Scientist: The target is a DUF3253 domain-containing protein from Caulobacteraceae: MAVDMEAVILEVVSALPPGKSASSEEVARAADPENWRRLTGHVRGAAKGLARQGRIVILRHGKPADPETFKGVYRLRLPDAG

The starting antibody Fv, numbered sequentially along each chain, is: VH: QVQLVQSGAEVKKPGSSVKVSCKASGYNFSSYGYSWVRQAPGQGLEYLGYINVFTDVRNYNEKFKGRVTITADKSTSTAYMELSSLRSEDTAVYYCARYSYDVLTGSPVFVWGQGTMVTVSS VL: DVVMTQSPLSLPVTLGQPASISCRSSQSLVDSDGDNNLNWFQQRPGQSPRRLIYKASDRDSGVPDRFSGSGSGTDFTLKISRVEAEDVGVYYCMQTVEGPFTFGQGTKLEIK

This is the structural model for those sequences.
Amino acid sequence: MAVDMEAVILEVVSALPPGKSASSEEVARAADPENWRRLTGHVRGAAKGLARQGRIVILRHGKPADPETFKGVYRLRLPDAG
Amino acid sequence: QVQLVQSGAEVKKPGSSVKVSCKASGYNFSSYGYSWVRQAPGQGLEYLGYINVFTDVRNYNEKFKGRVTITADKSTSTAYMELSSLRSEDTAVYYCARYSYDVLTGSPVFVWGQGTMVTVSS
Amino acid sequence: DVVMTQSPLSLPVTLGQPASISCRSSQSLVDSDGDNNLNWFQQRPGQSPRRLIYKASDRDSGVPDRFSGSGSGTDFTLKISRVEAEDVGVYYCMQTVEGPFTFGQGTKLEIK
């Protein structure tokens, strides 16, 4: 059964204090603590979708990354409020 | 308040089965994973298996994979563990535990049931 | 499966003295965030386990600061700086880096 990973990402990042981010591993563990390793690809795909919609920000080295081209380790947070 | 309440103690004969229930209250049952462990008298904790109700994934300890079945009933917010072909060495206290992940601390959080004594005697 | 090995299995201690329990894993417990997925539990007689330490060194809420955890990778230690009568019980390490989550054999702490 497919997991609604976009919903998991939004729940996780919405619970964080301002200025904090979550790793992809933390999101995967929130979905399934025993089987999280198999979910990290799903997190990446969902994160790209949400970032394209402007609903989250993908961070690399503390800076916003392009959801279409980023590579490597990343973190996730809500966009800054306007 | 988050609680896991297990079914009562059972006395079973060798060769039979036991099904222990673990009823959750105070939260959304379907959003979590549930683990089963046991403890024989004077012994350590031994993992039996796990079900994640949210992802619908099951893990079993290989030692018990042929004899343990772990299920969940969303309508009653209850997880179950069934152990078949009981032997005297299966006499133990059986615990369920809810696993959740706390993103603020970056760690799992465990809520344990009170335990269910299963005695297997001939 | 990740095998967890504790030592000692029996630990008689004089009240007020320190205690130290070792735990070794068959593989690294470090995740890509650099966190060690090692937990310590205390089980008092007749009770469900209580978590003391997570991430190898972080105390759970309400755990006295006489309990401390240390170590990284595959080797971990739980220390009690001054043992009190209420500390009697069995202590377990448990890995949560991957399923199935697995426990050490337990260390029975007793007052001698």

Colleague: All structures and binding outcomes here are predictions, with no affinity measurements behind them.

Scientist: What does light F101K, in CDR-L3, do?

Colleague: Predicted affinity decreases sharply, so the starting design remains the reference. Light Phe101 rests against target Pro33 and Glu34, whereas the lysine variant has no reliably modelled pose. A positive charge might seem suited to a nearby glutamate, but the ring's packing probably matters more.

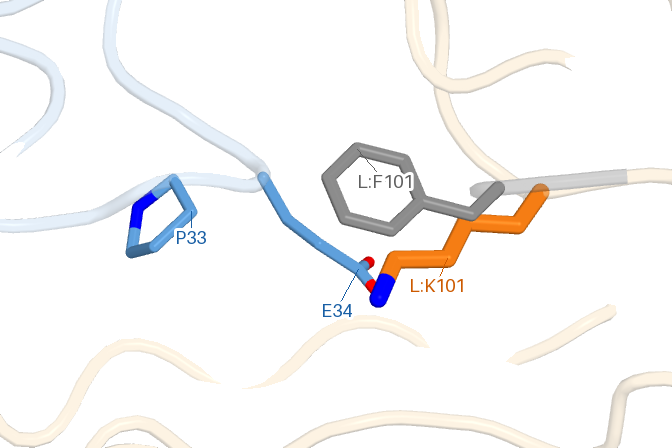
Light F101K is laid onto the reference pose near target Pro33 and Glu34, with the old side chain gray, the new one orange and the target residues blue. Throughout, dashed lines are the polar contacts of just the one model drawn; the text follows the consensus of the predictions, so the two can differ.

Scientist: And heavy F54M, in CDR-H2?

Colleague: Predicted affinity is about the same, and phenylalanine stays. The ring touches target Val3, Val8 and Ala31, and methionine keeps Val8 and Ala31. A flexible nonpolar side chain appears adequate on this hydrophobic patch.

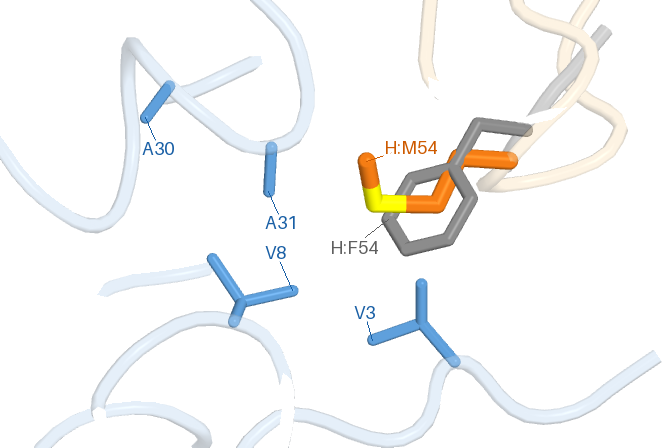
Heavy F54M is shown with target Val3, Val8, Ala30 and Ala31.

Scientist: What about its neighbor, heavy T55F?

Colleague: There is a large decrease in predicted affinity. Heavy Thr55 fits against target Val3 and Asp32 and hydrogen-bonds to the aspartate. With phenylalanine, the pose becomes uncertain. The ring cannot make that bond and may also be too bulky.

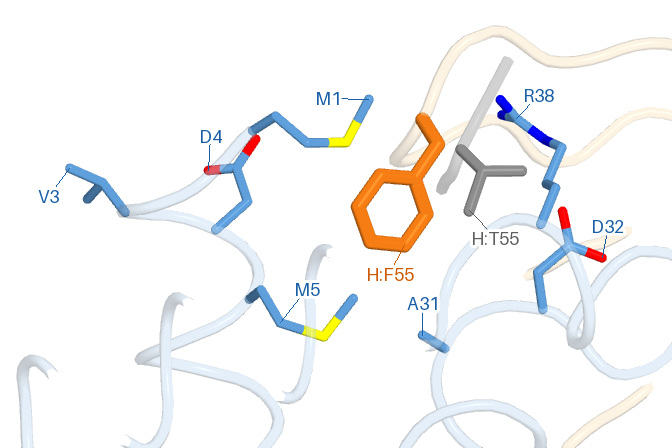
Heavy T55F appears among target residues including Val3, Ala31 and Asp32.

Scientist: How does light P100R + F101W fare in CDR-L3?

Colleague: Predicted affinity decreases steeply. In the reference, light Pro100 grazes target Glu34, while light Phe101 covers target Pro33 and Glu34. The variant cannot be placed with confidence. Losing proline's rigidity, adding a charge or enlarging the ring could each contribute.

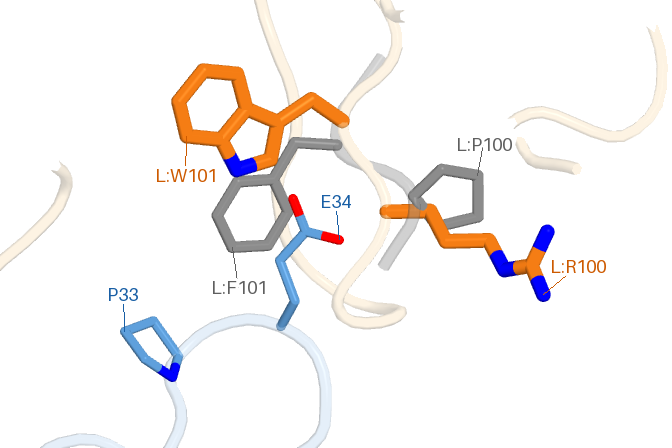
Light P100R + F101W is overlaid on the reference pose beside target Pro33 and Glu34.

Scientist: What happens with heavy L104Q + light N37G, in CDR-H3 and CDR-L1?

Colleague: The pair decreases predicted affinity. Heavy Leu104 makes a hydrophobic contact with target Leu16, and light Asn37 hydrogen-bonds to target Arg29. Glutamine is polar and glycine has no side chain, so both interactions could suffer, but the variant offers no dependable pose to inspect.

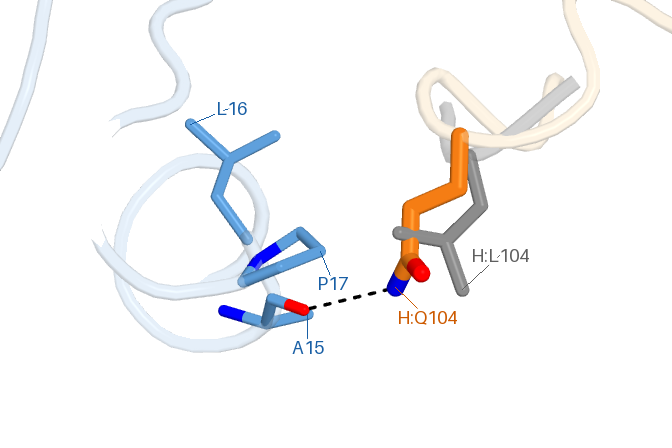
Heavy L104Q is drawn with target Ala15, Leu16 and Pro17.

Scientist: And heavy P108V, in CDR-H3?

Colleague: Predicted affinity increases greatly, and this variant becomes the reference. The proline has no consistent target contact, and valine only brushes target Pro33, though heavy Val103 also gains packing against target Leu16. These small changes hardly explain so large an effect. Perhaps removing proline's backbone constraint lets the loop settle better.

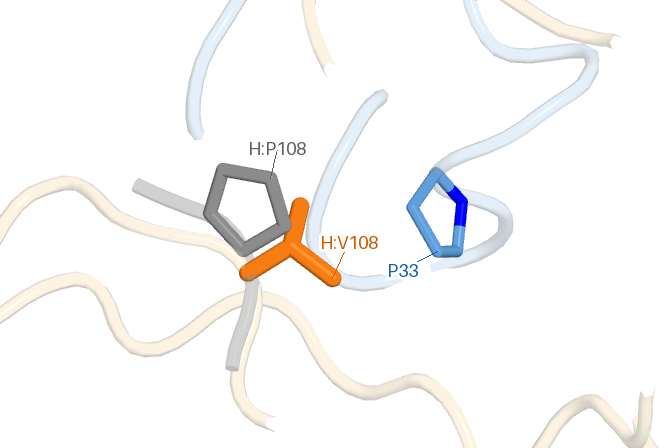
Heavy P108V is shown beside target Pro33.

Scientist: With that valine in place, what does light P100G do?

Colleague: It decreases predicted affinity sharply, so this proline stays. Light Pro100 scarcely meets target Glu34, yet the glycine variant has no convincing pose. The proline probably holds CDR-L3 in shape, which would also fit the result for the pair containing light P100R.

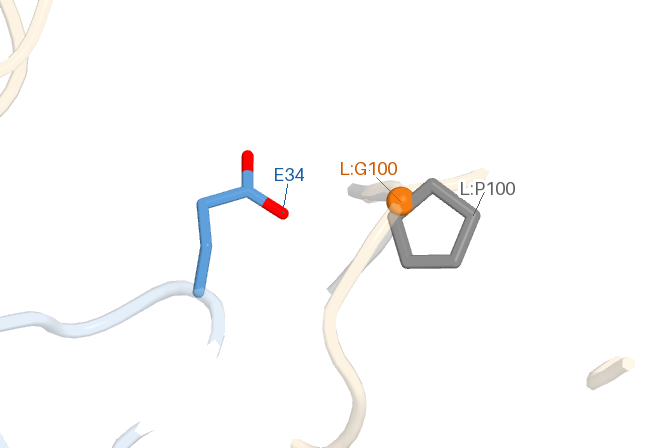
Light P100G is shown next to target Glu34.

Scientist: How about heavy F54L + light V97L, in CDR-H2 and CDR-L3?

Colleague: Predicted affinity increases, and both substitutions enter the reference. Heavy Leu54 keeps the contact with target Ala31 but gives up Val3 and Val8. Light Leu97 makes the same backbone hydrogen bond to target Trp36 as valine does. The contacts do not explain the gain, and neither substitution can be credited alone.

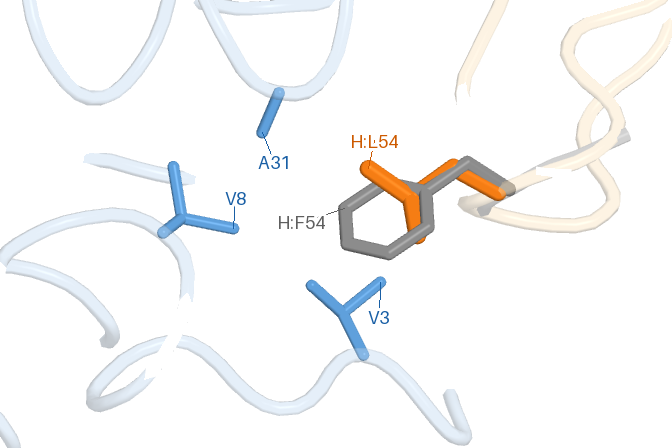
Heavy F54L appears with target Val3, Val8 and Ala31.

Scientist: What comes of heavy V57S, in CDR-H2?

Colleague: Predicted affinity holds roughly steady, and valine is retained. Packing against target Asn35 gives way to a hydrogen bond from serine to target Asp32. That aspartate already has partners in this loop, so the new bond may only offset the lost packing.

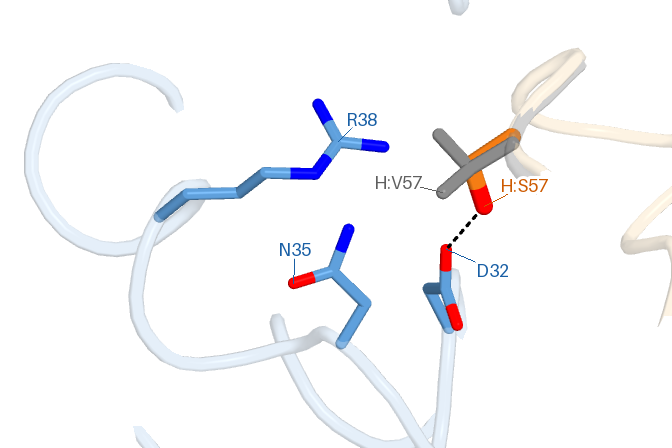
Heavy V57S is drawn with target Asp32, Asn35 and Arg38.

Scientist: And heavy L54Y?

Colleague: Predicted affinity decreases, so leucine stays. Where leucine touches only target Ala31, tyrosine also reaches Val3 and Val8 and hydrogen-bonds to the backbone of target Asp4. The extra contacts do not account for a loss. One possibility is that pulling the hydroxyl out of water beside a nonpolar patch costs more than its bond returns.

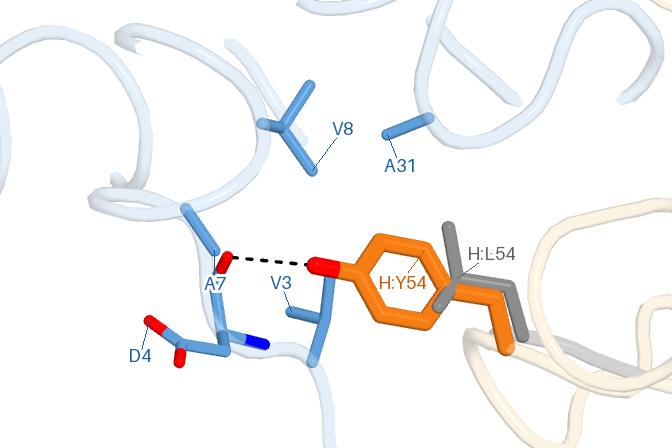
Heavy L54Y is shown with target Val3, Asp4, Ala7, Val8 and Ala31.

Scientist: What does light E98W do in CDR-L3?

Colleague: It leaves predicted affinity essentially unchanged and is not carried forward. Glutamate's salt bridge with target Arg37 is replaced by tryptophan packing against that arginine, and the backbone hydrogen bond of light Leu97 shifts from target Trp36 to Arg37. Arginine can pair with either a carboxylate or an aromatic ring, and here they seem comparable.

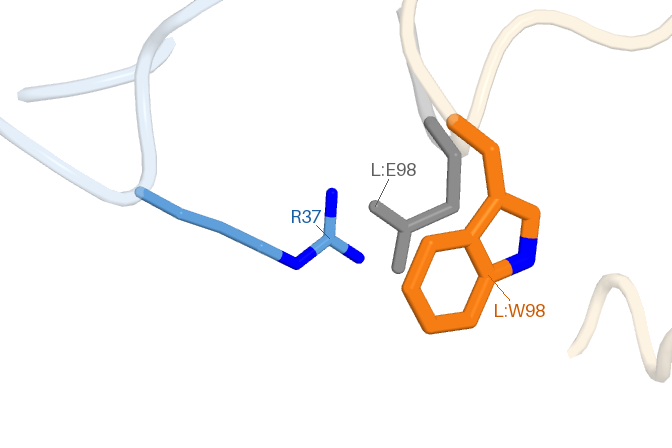
Light E98W appears beside target Arg37.

Scientist: How does heavy T55S + light F101Y compare?

Colleague: Predicted affinity decreases by a wide margin. Heavy Ser55 keeps the hydrogen bond to target Asp32 but loses threonine's packing against target Val3, Ala31 and Asp32. Light Tyr101 still lies against target Glu34, but trades packing on Pro33 for a hydrogen bond to its backbone. Elsewhere, heavy Tyr99 gains contact with target Pro33, while heavy Asn52 stops packing against target Asp32 and heavy Asn59 loses its bonds to target Glu34 and Asn35. Either substitution might be unsettling this polar network.

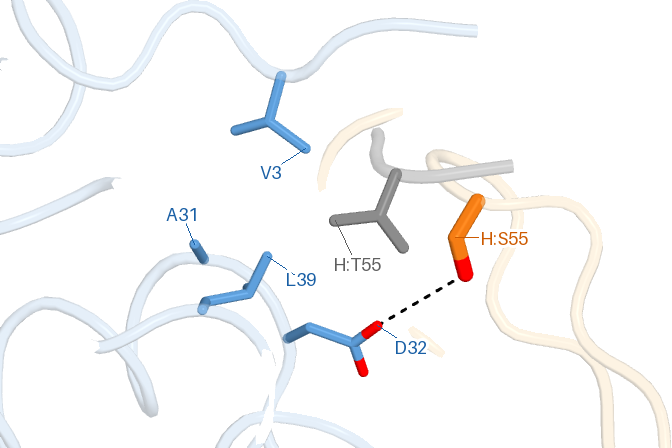
Heavy T55S is drawn with target Val3, Ala31, Asp32 and Leu39.

Scientist: What about heavy Y101I, in CDR-H3?

Colleague: That brings a large decrease in predicted affinity. Heavy Tyr101 lies across Glu26, Arg29 and Ala30 on a target helix, and no trustworthy pose emerges with isoleucine. A shorter, branched side chain probably cannot cover the same surface as the flat ring.

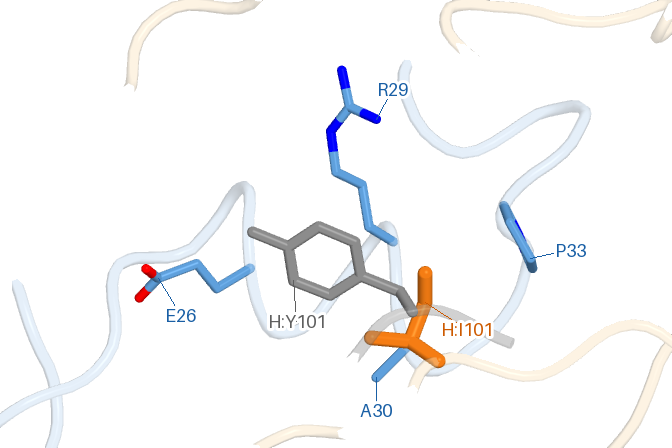
Heavy Y101I is shown with target Glu26, Arg29, Ala30 and Pro33.

Scientist: And light T96W, in CDR-L3?

Colleague: Predicted affinity decreases. The backbone of light Thr96 hydrogen-bonds to target Arg29, whereas tryptophan packs against that residue instead. Heavy Leu104 also loses target Leu16, and light Leu97 loses its backbone bond to target Trp36. The bulky ring may be nudging both chains out of position.

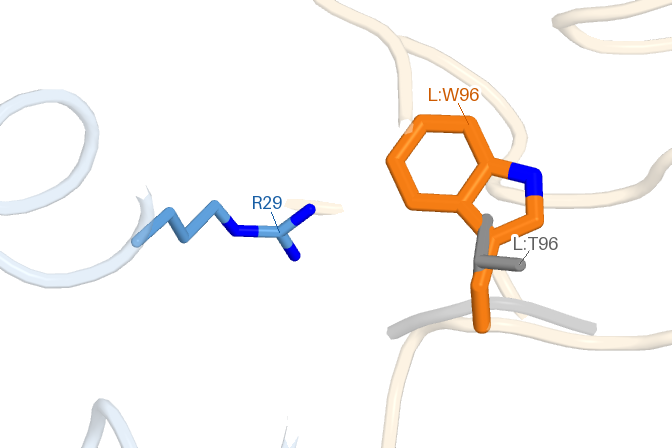
Light T96W appears next to target Arg29.

Scientist: What is the result for light N37S + F101Y?

Colleague: This variant decreases predicted affinity. Light Ser37 has no lasting target contact, so asparagine's hydrogen bond to target Arg29 is gone. Light Tyr101 again stays against target Glu34 and bonds to the Pro33 backbone in place of packing there. Also lost are the salt bridge from light Asp33 to target Arg75 and the backbone bonds from light Thr96 and Leu97 to target Arg29 and Trp36, respectively. Both pairs containing light F101Y fare worse, which casts suspicion on it without isolating it.

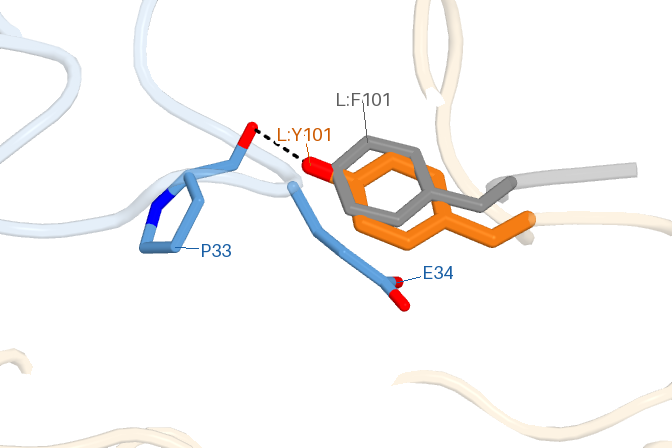
Light F101Y is drawn with target Pro33 and Glu34.

Scientist: How about light G99N, also in CDR-L3?

Colleague: Predicted affinity decreases strongly, and the reference stands. Glycine makes only glancing contact with target Glu34, and asparagine packs against it. However, heavy Tyr50 loses its hydrogen bond to target Asp32, and heavy Asn59 loses those to target Glu34 and Asn35. Glycine probably leaves room for this target loop to seat against the heavy chain.

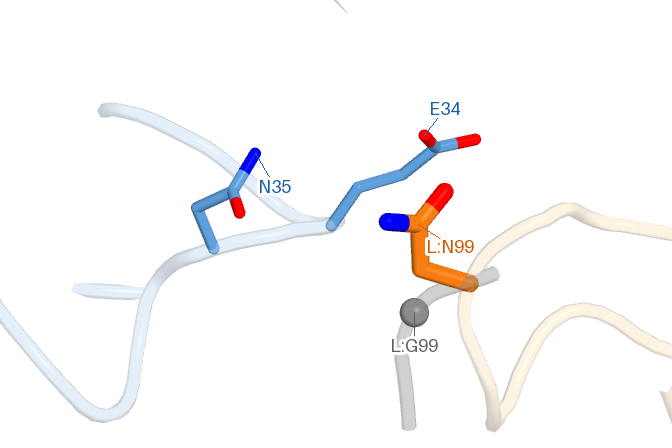
Light G99N is shown with target Glu34 and Asn35.

Scientist: What does heavy Y99V do in CDR-H3?

Colleague: It increases predicted affinity and joins the reference. Tyrosine leans on target Glu34, while valine sits against target Pro33. A compact nonpolar side chain plausibly suits the proline ring, and it may ease crowding around the glutamate.

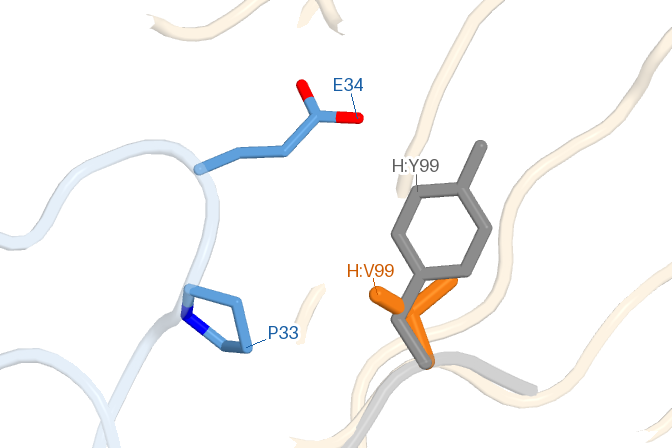
Heavy Y99V appears with target Pro33 and Glu34.

Scientist: And heavy L54F + F110Y, in CDR-H2 and CDR-H3?

Colleague: Predicted affinity hardly moves, so neither is kept. Heavy Phe54 adds target Val3 and Val8 to leucine's contact with Ala31, while heavy Thr55 loses its own contact with that alanine. Heavy position 110 has no persistent target contact with either ring. Unless the substitutions offset each other, wider coverage from heavy position 54 seems to add little.

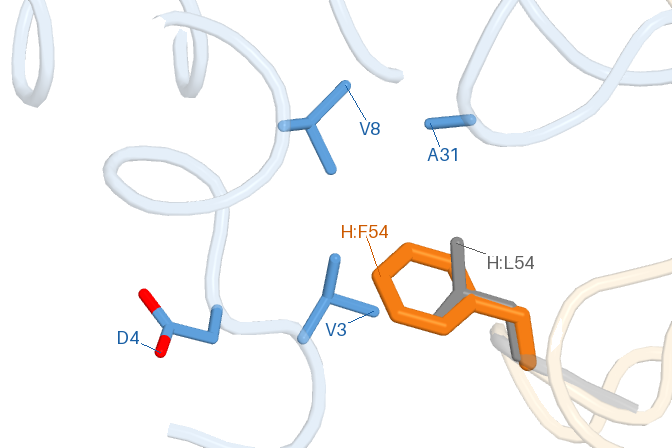
Heavy L54F is drawn with target Val3, Asp4, Val8 and Ala31.

Scientist: Which design is best overall?

Colleague: It is the variant carrying heavy F54L + Y99V + P108V and light V97L. Its predicted affinity is far above that of the start, and its interface is modelled with confidence. Its sequence is: VH: QVQLVQSGAEVKKPGSSVKVSCKASGYNFSSYGYSWVRQAPGQGLEYLGYINVLTDVRNYNEKFKGRVTITADKSTSTAYMELSSLRSEDTAVYYCARVSYDVLTGSVVFVWGQGTMVTVSS VL: DVVMTQSPLSLPVTLGQPASISCRSSQSLVDSDGDNNLNWFQQRPGQSPRRLIYKASDRDSGVPDRFSGSGSGTDFTLKISRVEAEDVGVYYCMQTLEGPFTFGQGTKLEIK

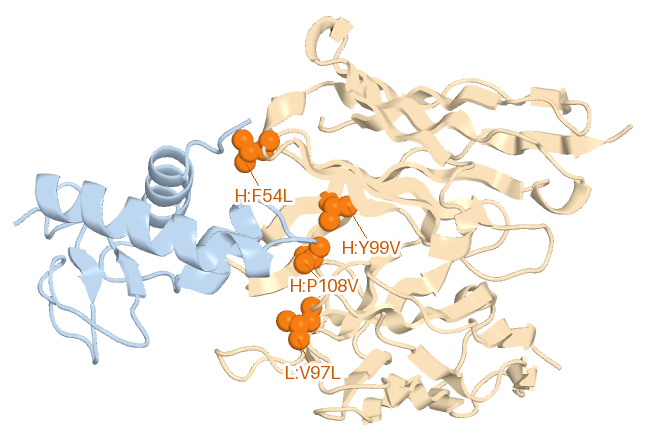
The whole final complex is shown with the target pale blue, the binder pale orange and the side chains that differ from the start as orange spheres.

Scientist: So what does this target want from a binder?

Colleague: The predictions favor a close fit around the target loop from Asp32 to Asn35. Heavy Tyr50, Asn52 and Thr55 offer hydroxyl and amide groups to target Asp32, while heavy Tyr47 and Asn59 do so for target Glu34. Target Pro33 suits nonpolar partners, namely light Phe101 and the compact heavy Val99.

Beyond that loop, the favored design lays the aromatic heavy Tyr101 across a target helix and sets aliphatic heavy Val103 and Leu104 on the patch formed by target Val12 and Leu16. Target Arg29 meets acidic light Asp31, polar light Asn37 and the backbone of light Thr96.

Loop shape appears to matter too: the predictions favor valine over proline at heavy 108, but glycine at light 99 and proline at light 100. There is latitude at heavy 57 and light 98, and among nonpolar residues at heavy 54. They argue against added bulk at heavy 55, light 96 or light 99, tyrosine at heavy 54, and removing the ring at position 101 of either chain. Above all, they disfavor gaining a local contact at the expense of the surrounding hydrogen bonds.